# Tuning a minibinder against TPRKB

The target is a hymenopteran TPRKB, a subunit of the EKC/KEOPS complex, and the binder is a helical protein of 78 residues. All structures and binding effects here are computed predictions, not laboratory measurements.

Target sequence: MYTQQLDPITGKYLTLYLYTDVENTPDLRKKILAGDLPCCILKAALIIDPFQVAVAANKAVLREREKKLITKSLFTEILYSISSSTNISSSLIKFGIHDNDKNILVALIHSENDKELLAEQILCHIKGKLTPIEQLANFNDAVLIKKIYKINEEELKVSSLSDSIVSRIGGDYPVSSK

Starting design: SNESEEEYFARRAKFLRELKEKGEIAVAEEDLEEVEELIKEGIKVLGKDLVTYVFKKIATNSGNKEILEKVKEILAKF

Predicted starting complex, target first:
């Protein structure tokens, strides 16, 4: 797992769990859409490293604290923020899990002392292999990531893929408005 | 002024990479004047939220609690 403190003013932490060979993604998707799981679940294929999620999660918790969420929940706000898109529906479709996804990242937003209780509530629903987060690179699709974020080879001569993604997530100029 | 979308993103990605490198050096050297200047220039290019998070991470990774608190104080100015 990976744990990162978010902006201290929020009192929030991000914890990420990588699950592979997930057998019940349709069930999980149904529960998320019904609001029955208090977490964000992302396609592992689209995540280059945990910091990509941390930057998006930090934006979301700050917006929630200020009562300025663009979407209906903290968890949809993470999906909206990570996409670097102005289109809410497209963001949720691209980064949210679909029935055929077998490798997922489960993102918990928690306070300092409630991680274990929240994890117990959520992780019991996942039928899959809890996989070390250090193996995330084995399950992402760098070609698809570059396409989604519009990252070309000339940019990668002067940057890393991670920095290219994070500078887009943190920027004011959207990658897509469709 | 006729910067393409591709040039815009590349410039920002390069700036972030260089900002992180310079920030790590400045934090390691405890050069708080340089840290403040890097934060100020970083906010102009990348925005407050991203720069704040990047410098908090750099300072945390240094393992020096005194520097972390001083970096937080600098960030509060913006």
């Amino acid at each position: 797992m990976y744990t990162q403190q978010l902006d201290p003013i929020t009192g929030k932490y991000l914890t990420l769990y990588l699950y592979t060979d997930v057998e019940n993604t349709p069930d999980l998707r149904k529960k998320i859409l019904a609001g029955d799981l208090p977490c964000c679940i992302l396609k592992a294929a689209l995540i280059i490293d945990p910091f990509q999620v941390a930057v998006a999660a930090n934006k979301a918790v700050l917006r929630e604290r200020e009562k300025k969420l663009i979407t209906k929940s903290l968890f949809t706000e993470i999906l909206y923020s990570i996409s670097s898109s102005t289109n809410i529906s497209s963001s949720l479709i691209k980064f949210g899990i679909h029935d055929n996804d077998k490798n997922i990242l489960v993102a918990l937003i928690h306070s300092e002392n409630d991680k274990e209780l929240l994890a117990e509530q959520i992780l019991c629903h996942i039928k899959g292999k809890l996989t070390p987060i250090e193996q995330l690179a084995n399950f992402n699709d760098a070609v698809l990531i570059k396409k989604i974020y519009k990252i070309n080879e000339e940019e990668l001569k002067v940057s890393s893929l991670s920095d290219s993604i994070v500078s887009r997530i943190g920027g004011d100029y959207p990658v897509s408005s469709k | 002024s006729n910067e393409s979308e591709e040039e815009y993103f590349a410039r920002r990605a390069k700036f972030l990479r260089e900002l992180k490198e310079k920030g790590e050096i400045a934090v390691a050297e405890e050069d708080l004047e340089e840290v403040e200047e890097l934060i100020k220039e970083g906010i102009k290019v990348l925005g407050k939220d991203l720069v704040t998070y990047v410098f908090k991470k750099i300072a945390t990774n240094s393992g020096n609690k005194e520097i972390l608190e001083k970096v937080k104080e600098i960030l509060a100015k913006f």

The starting design meets the target with two helices. On helix 1, binder E5, Y8 and F9 gather around target Y173, while A13, L16, R17 and K20 follow the target stretch from E155 to S167. On helix 3, binder L50 and Y53 cover a largely nonpolar patch that includes target F51, A54 and V55, and binder K56 reaches target D7 and P8.

Each trial edits the best design so far, called the incumbent, and is judged against it. Edited residues always belong to the binder.

## Trial 1: Y8L+F9I

Both aromatic residues rest on target Y173, and F9 also meets target R168 and V175. Replacing them with leucine and isoleucine is predicted to weaken binding greatly. The variant has no reliable placement on the target. Losing the broad ring surfaces may be the cause, but neither edit can be blamed alone.

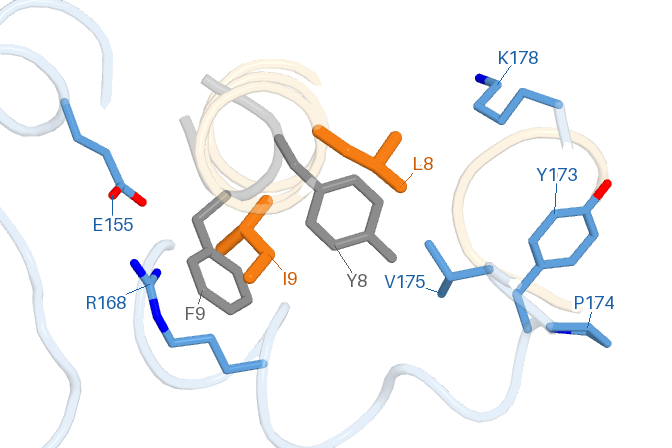
Y8L+F9I near target R168, Y173 and V175, with old side chains in gray, new ones in orange and target residues in blue. The close-ups each come from a single predicted structure, whose polar contacts are dashed; the description keeps to bonds found in a majority of the models.

## Trial 2: R17E

R17, on helix 1, lies against target S159. With glutamate here, predicted binding is far weaker, and the binder's position becomes uncertain. A negative charge may be repelled by nearby target D163.

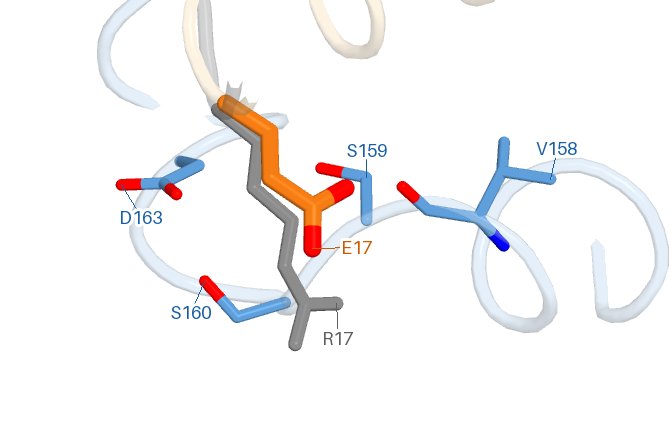
R17E beside target V158, S159 and D163.

## Trial 3: K14Y+L16N

K14 touches target V158, and L16 lies across target D163, V166 and S167. This pair is predicted to weaken binding sharply, leaving no dependable pose. Polar asparagine may be a poor substitute for leucine in the contact surface, though the bulky tyrosine could also contribute.

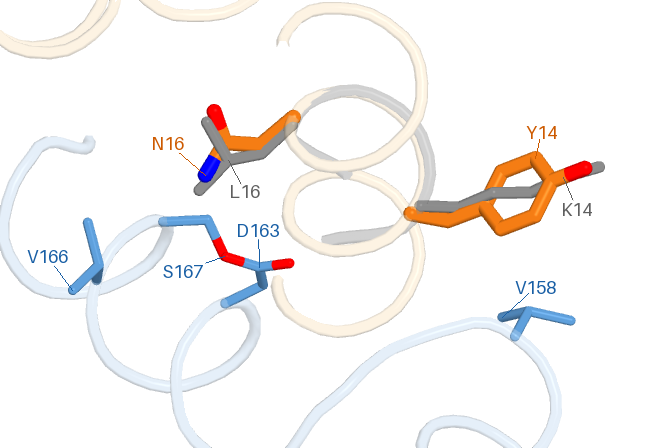
K14Y+L16N, laid onto the earlier design's pose, with target V158, D163, V166 and S167.

## Trial 4: K72M

K72 sits on helix 4 and has no consistent target contact in the incumbent. Methionine is predicted to weaken binding. It makes no lasting contact either, but the binder shifts, and its L16 loses target V166 and S167. The contacts do not explain why it moves.

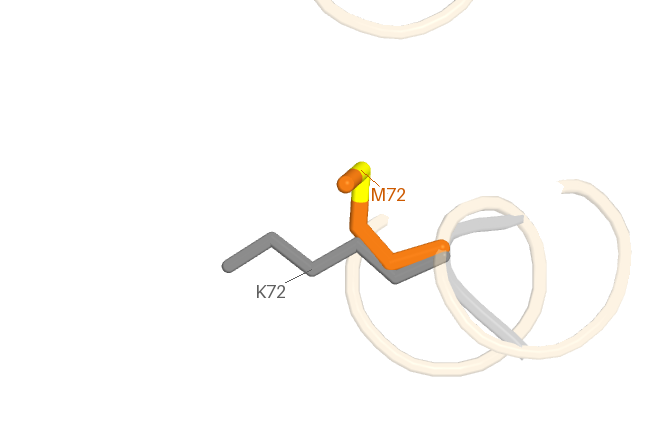
K72M, with the old binder laid onto the new pose and no target residue near enough to draw.

## Trial 5: Y8H

Y8 leans on target Y173. Histidine leaves predicted binding about the same, so the starting design remains the incumbent. The new ring meets the same tyrosine, suggesting that a smaller aromatic side chain can serve here.

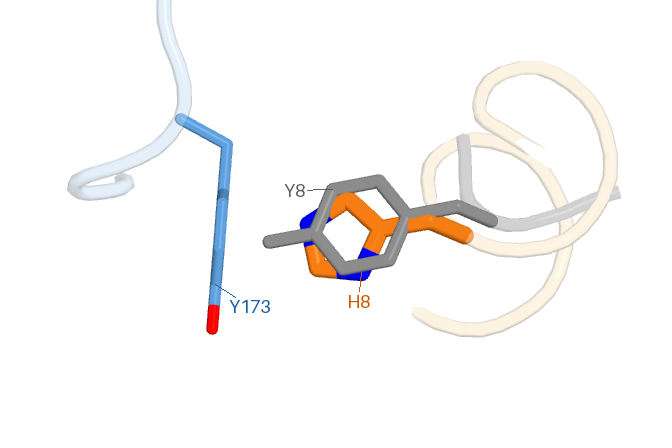
Y8H next to target Y173.

## Trial 6: K56I

K56, on helix 3, forms a salt bridge with target D7 and touches target P8. Isoleucine is predicted to strengthen binding greatly, and this variant becomes the incumbent.

I56 gives up the salt bridge and sits against target Q5 and P8, while binder K20 gains target F51 and binder K57 gains target Q4. An exposed salt bridge often contributes little because water competes for both charges, so a compact nonpolar group against the proline may be worth more. The gain comes even though binder D49 now lies near the like-charged target D7.

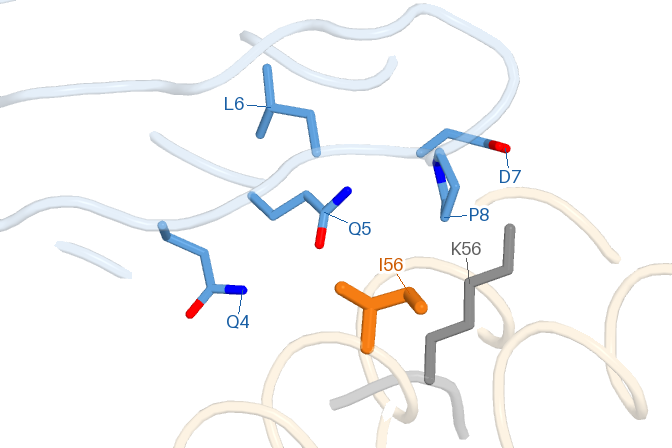
K56I with target Q5, D7 and P8.

## Trial 7: A13N

A13 points its methyl group from helix 1 toward target S164. Asparagine is predicted to weaken binding by a wide margin. It does form hydrogen bonds with target E155, S164 and S167, but binder A10, K14 and L16 lose target E155, V158 and V166, respectively. The larger side chain probably disturbs how the helix sits, at a cost that the new bonds do not repay.

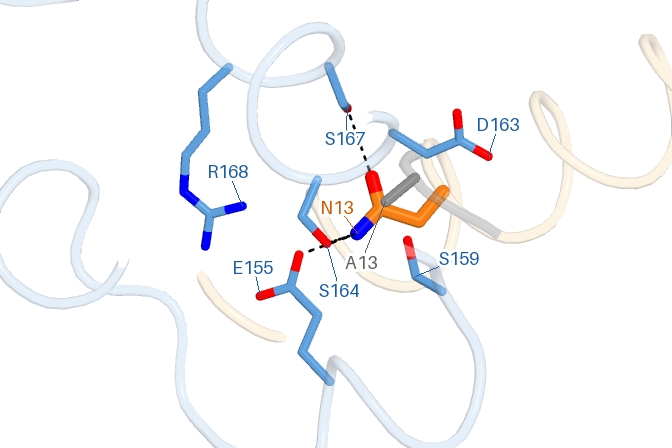
A13N among target E155, S159, S164 and S167.

## Trial 8: F9W+K57H

F9 now contacts target S167, R168 and Y173, and K57 contacts target Q4 and F51. Together the edits are predicted to strengthen binding, and both are carried forward. W9 keeps those neighbors and adds target D172, while H57 stays against target F51. The broader tryptophan surface, a ring contact at position 57, or both could account for the gain.

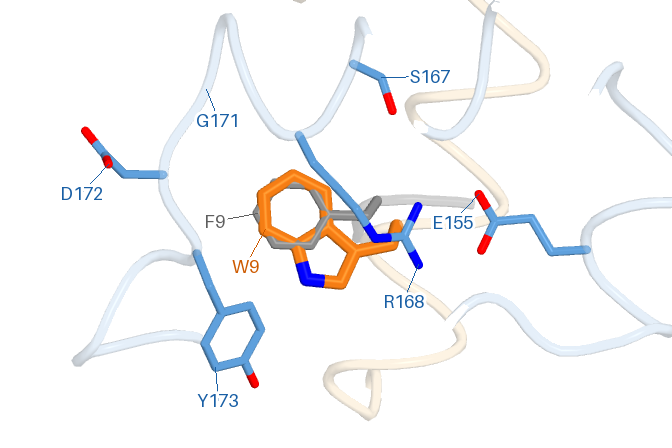
F9W with target S167, R168, D172 and Y173.

## Trial 9: E3R+L50H

E3, in the N-terminal loop, only grazes target Y173, whereas L50 rests on target V55 and G170. Predicted binding weakens with this pair. R3 finds no stable partner, and H50 trades target V55 for V166. A polar ring may suit this valine-lined patch less well than leucine, although its effect is not isolated.

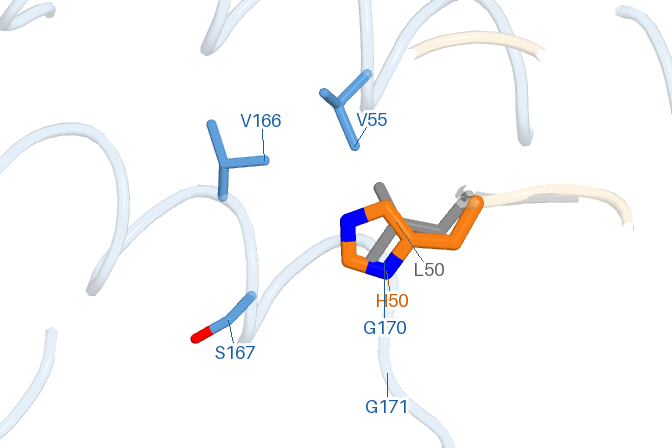
L50H near target V55, V166 and G170.

## Trial 10: W9H

W9 spans target S167, R168, D172 and Y173. Histidine makes little difference to predicted binding, and tryptophan stays. H9 retains only target R168 and Y173, which suggests that the extra reach of tryptophan is not essential.

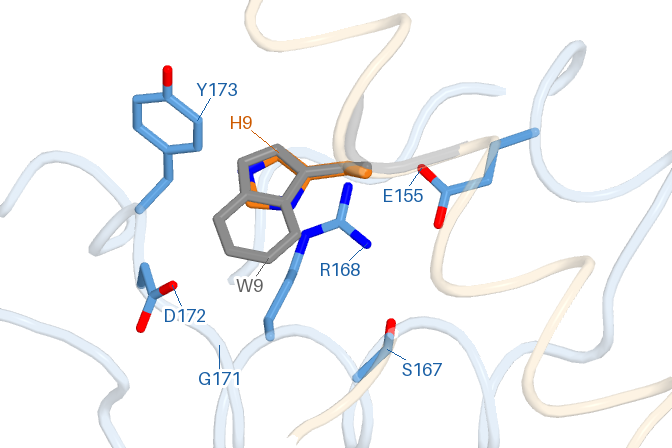
W9H beside target R168, D172 and Y173.

## Trial 11: S1G

S1, at the tip of the chain, has no persistent contact with the target. Binding is predicted to be essentially unchanged by glycine, and the edit is not kept. G1 is equally unengaged, which probably explains the tolerance.

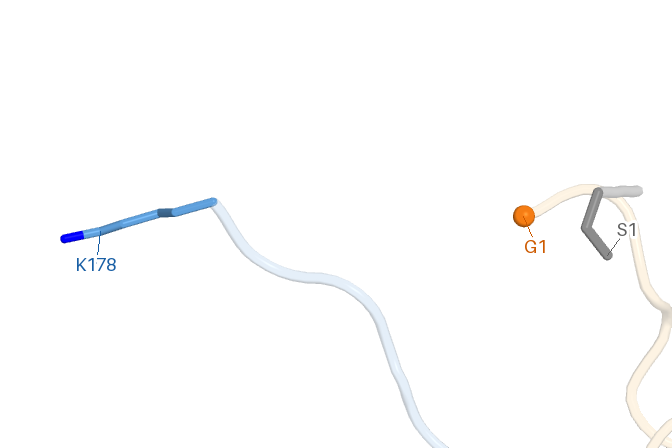
S1G with target K178.

## Trial 12: N2D+D49S

N2 has no regular target partner, while D49 touches target L62 and lies near target D7. The combination is predicted to weaken binding. D2 remains free and S49 hydrogen-bonds to target N58, but binder A13 and R17 lose their contacts with target S159. Those helix 1 losses may outweigh any relief from charge repulsion, and either edit could be responsible.

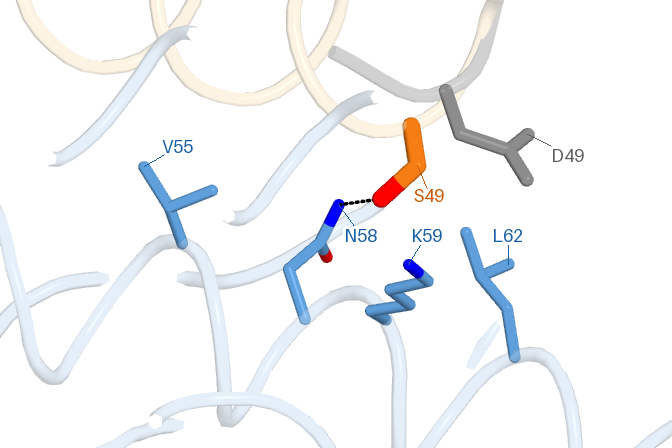
D49S near target N58, K59 and L62.

## Trial 13: L16M+L46Y

L16 covers target D163, V166 and S167, and L46, on helix 2, brushes target G170. Modelled binding is weaker after these edits. M16 loses target S167, as does binder R12, while Y46 only skims the surface. Branched leucine may fit position 16 better than flexible methionine, but the tyrosine's share is unknown.

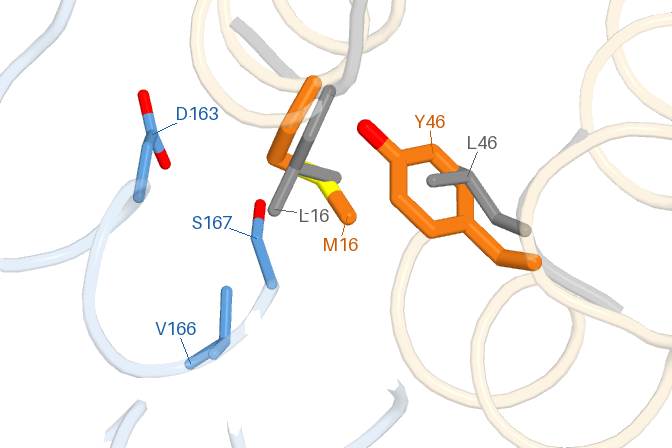
L16M+L46Y with target D163, V166 and S167.

## Trial 14: A10T

A10 sits against target E155. Threonine is predicted to leave binding much as it was, so alanine remains. T10 keeps the same contact, suggesting room for a little more bulk. Elsewhere, binder Y8 gains target D172 and binder A13 loses a backbone hydrogen bond to target S159.

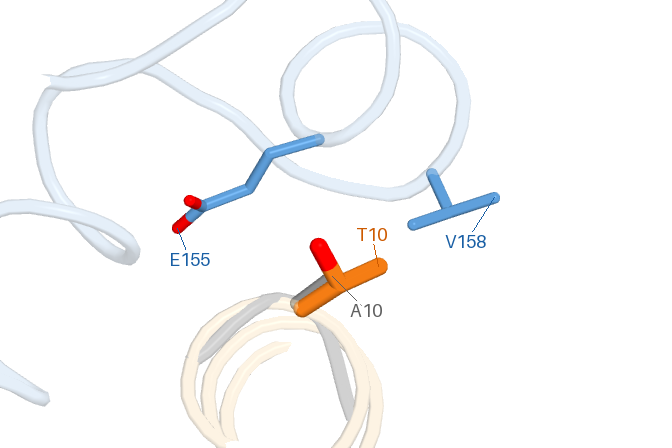
A10T beside target E155 and V158.

## Trial 15: Y53M

Y53 extends from helix 3 to target Q4, L6, F51, A54, V55 and N58. Methionine is predicted to strengthen binding and joins the incumbent. M53 keeps target L6, F51, A54 and N58 but releases Q4 and V55, so the contacts alone do not explain the gain. A flexible nonpolar chain may settle into this mostly hydrophobic site more easily than a rigid ring bearing a hydroxyl.

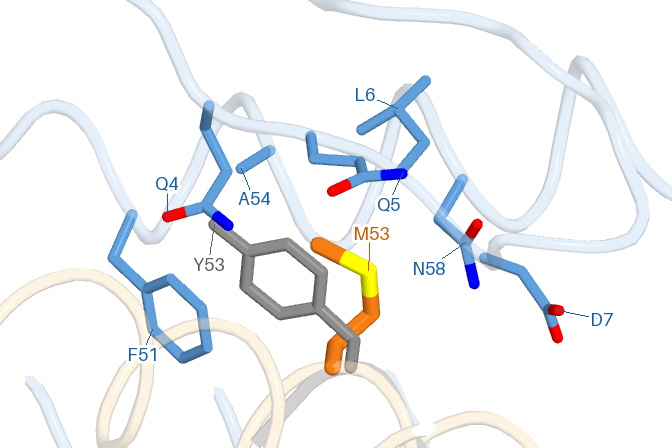
Y53M among target L6, F51, A54 and N58.

## Trial 16: T60Y

T60, farther along helix 3, makes only glancing contact with target Q4. Predicted binding holds about level with tyrosine, which is not adopted. Y60 reaches target Q4, Q5 and Y13, and binder N61 gains a hydrogen bond to target Q4. These contacts may be too peripheral to add much.

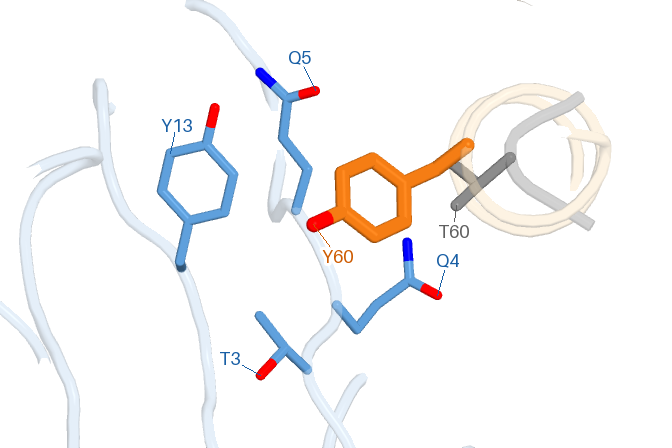
T60Y with target Q4, Q5 and Y13.

## Trial 17: W9D+T52R

W9 lies against target R168, D172 and Y173, and T52 touches target D7. No appreciable change in binding is predicted, and the incumbent stands. D9 forms a salt bridge with target R168, and R52 forms one with target D7, while binder E5 and R12 lose contacts. The charge pairs may offset the lost packing, though the edits' separate effects are unknown.

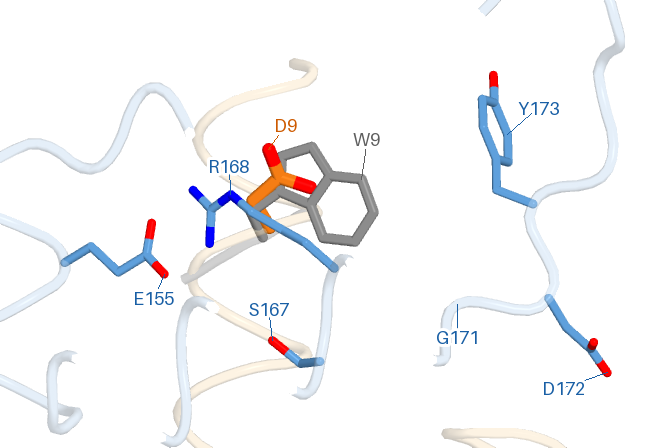
W9D near target R168, D172 and Y173.

## The best design: F9W+Y53M+K56I+K57H

Final sequence: SNESEEEYWARRAKFLRELKEKGEIAVAEEDLEEVEELIKEGIKVLGKDLVTMVFIHIATNSGNKEILEKVKEILAKF

The variant from trial 15 ranks highest and is predicted to bind far more strongly than the starting design, with a confidently modelled interface.

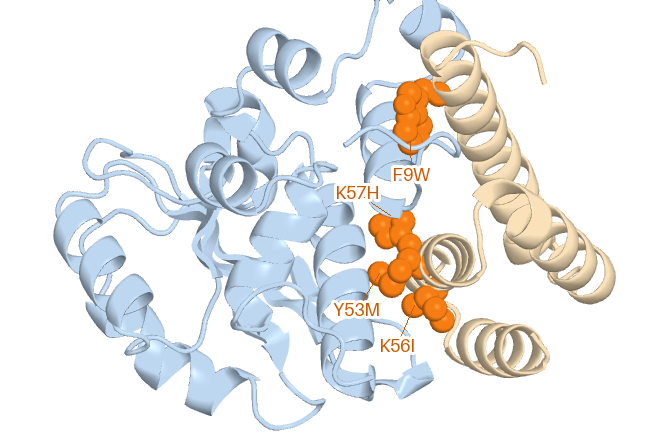
The final complex, with the target in pale blue, the binder in pale orange and the side chains of F9W+Y53M+K56I+K57H as orange spheres.

## What this target wants from a binder

On helix 3, the predictions favor nonpolar side chains. The clearest cases are isoleucine at binder position 56, against target Q5 and P8, and methionine at 53, against target L6, F51 and A54. Binder L50 and H57 also belong to this face, though their support comes only from paired edits.

On helix 1, they favor a small residue at position 13, arginine over glutamate at 17, and probably leucine at 16. Tyrosine or histidine serves at position 8, beside target Y173. Position 9, facing target R168, accepts tryptophan or histidine, and even aspartate when accompanied by T52R.

The predictions argue against asparagine at 13, replacing both rings at 8 and 9 with aliphatic side chains, and methionine at 72, whose lysine reaches target Q5 and P8 in the final design. Added hydrogen bonds and salt bridges bring no predicted advantage here when helix 1 loses its packing in exchange.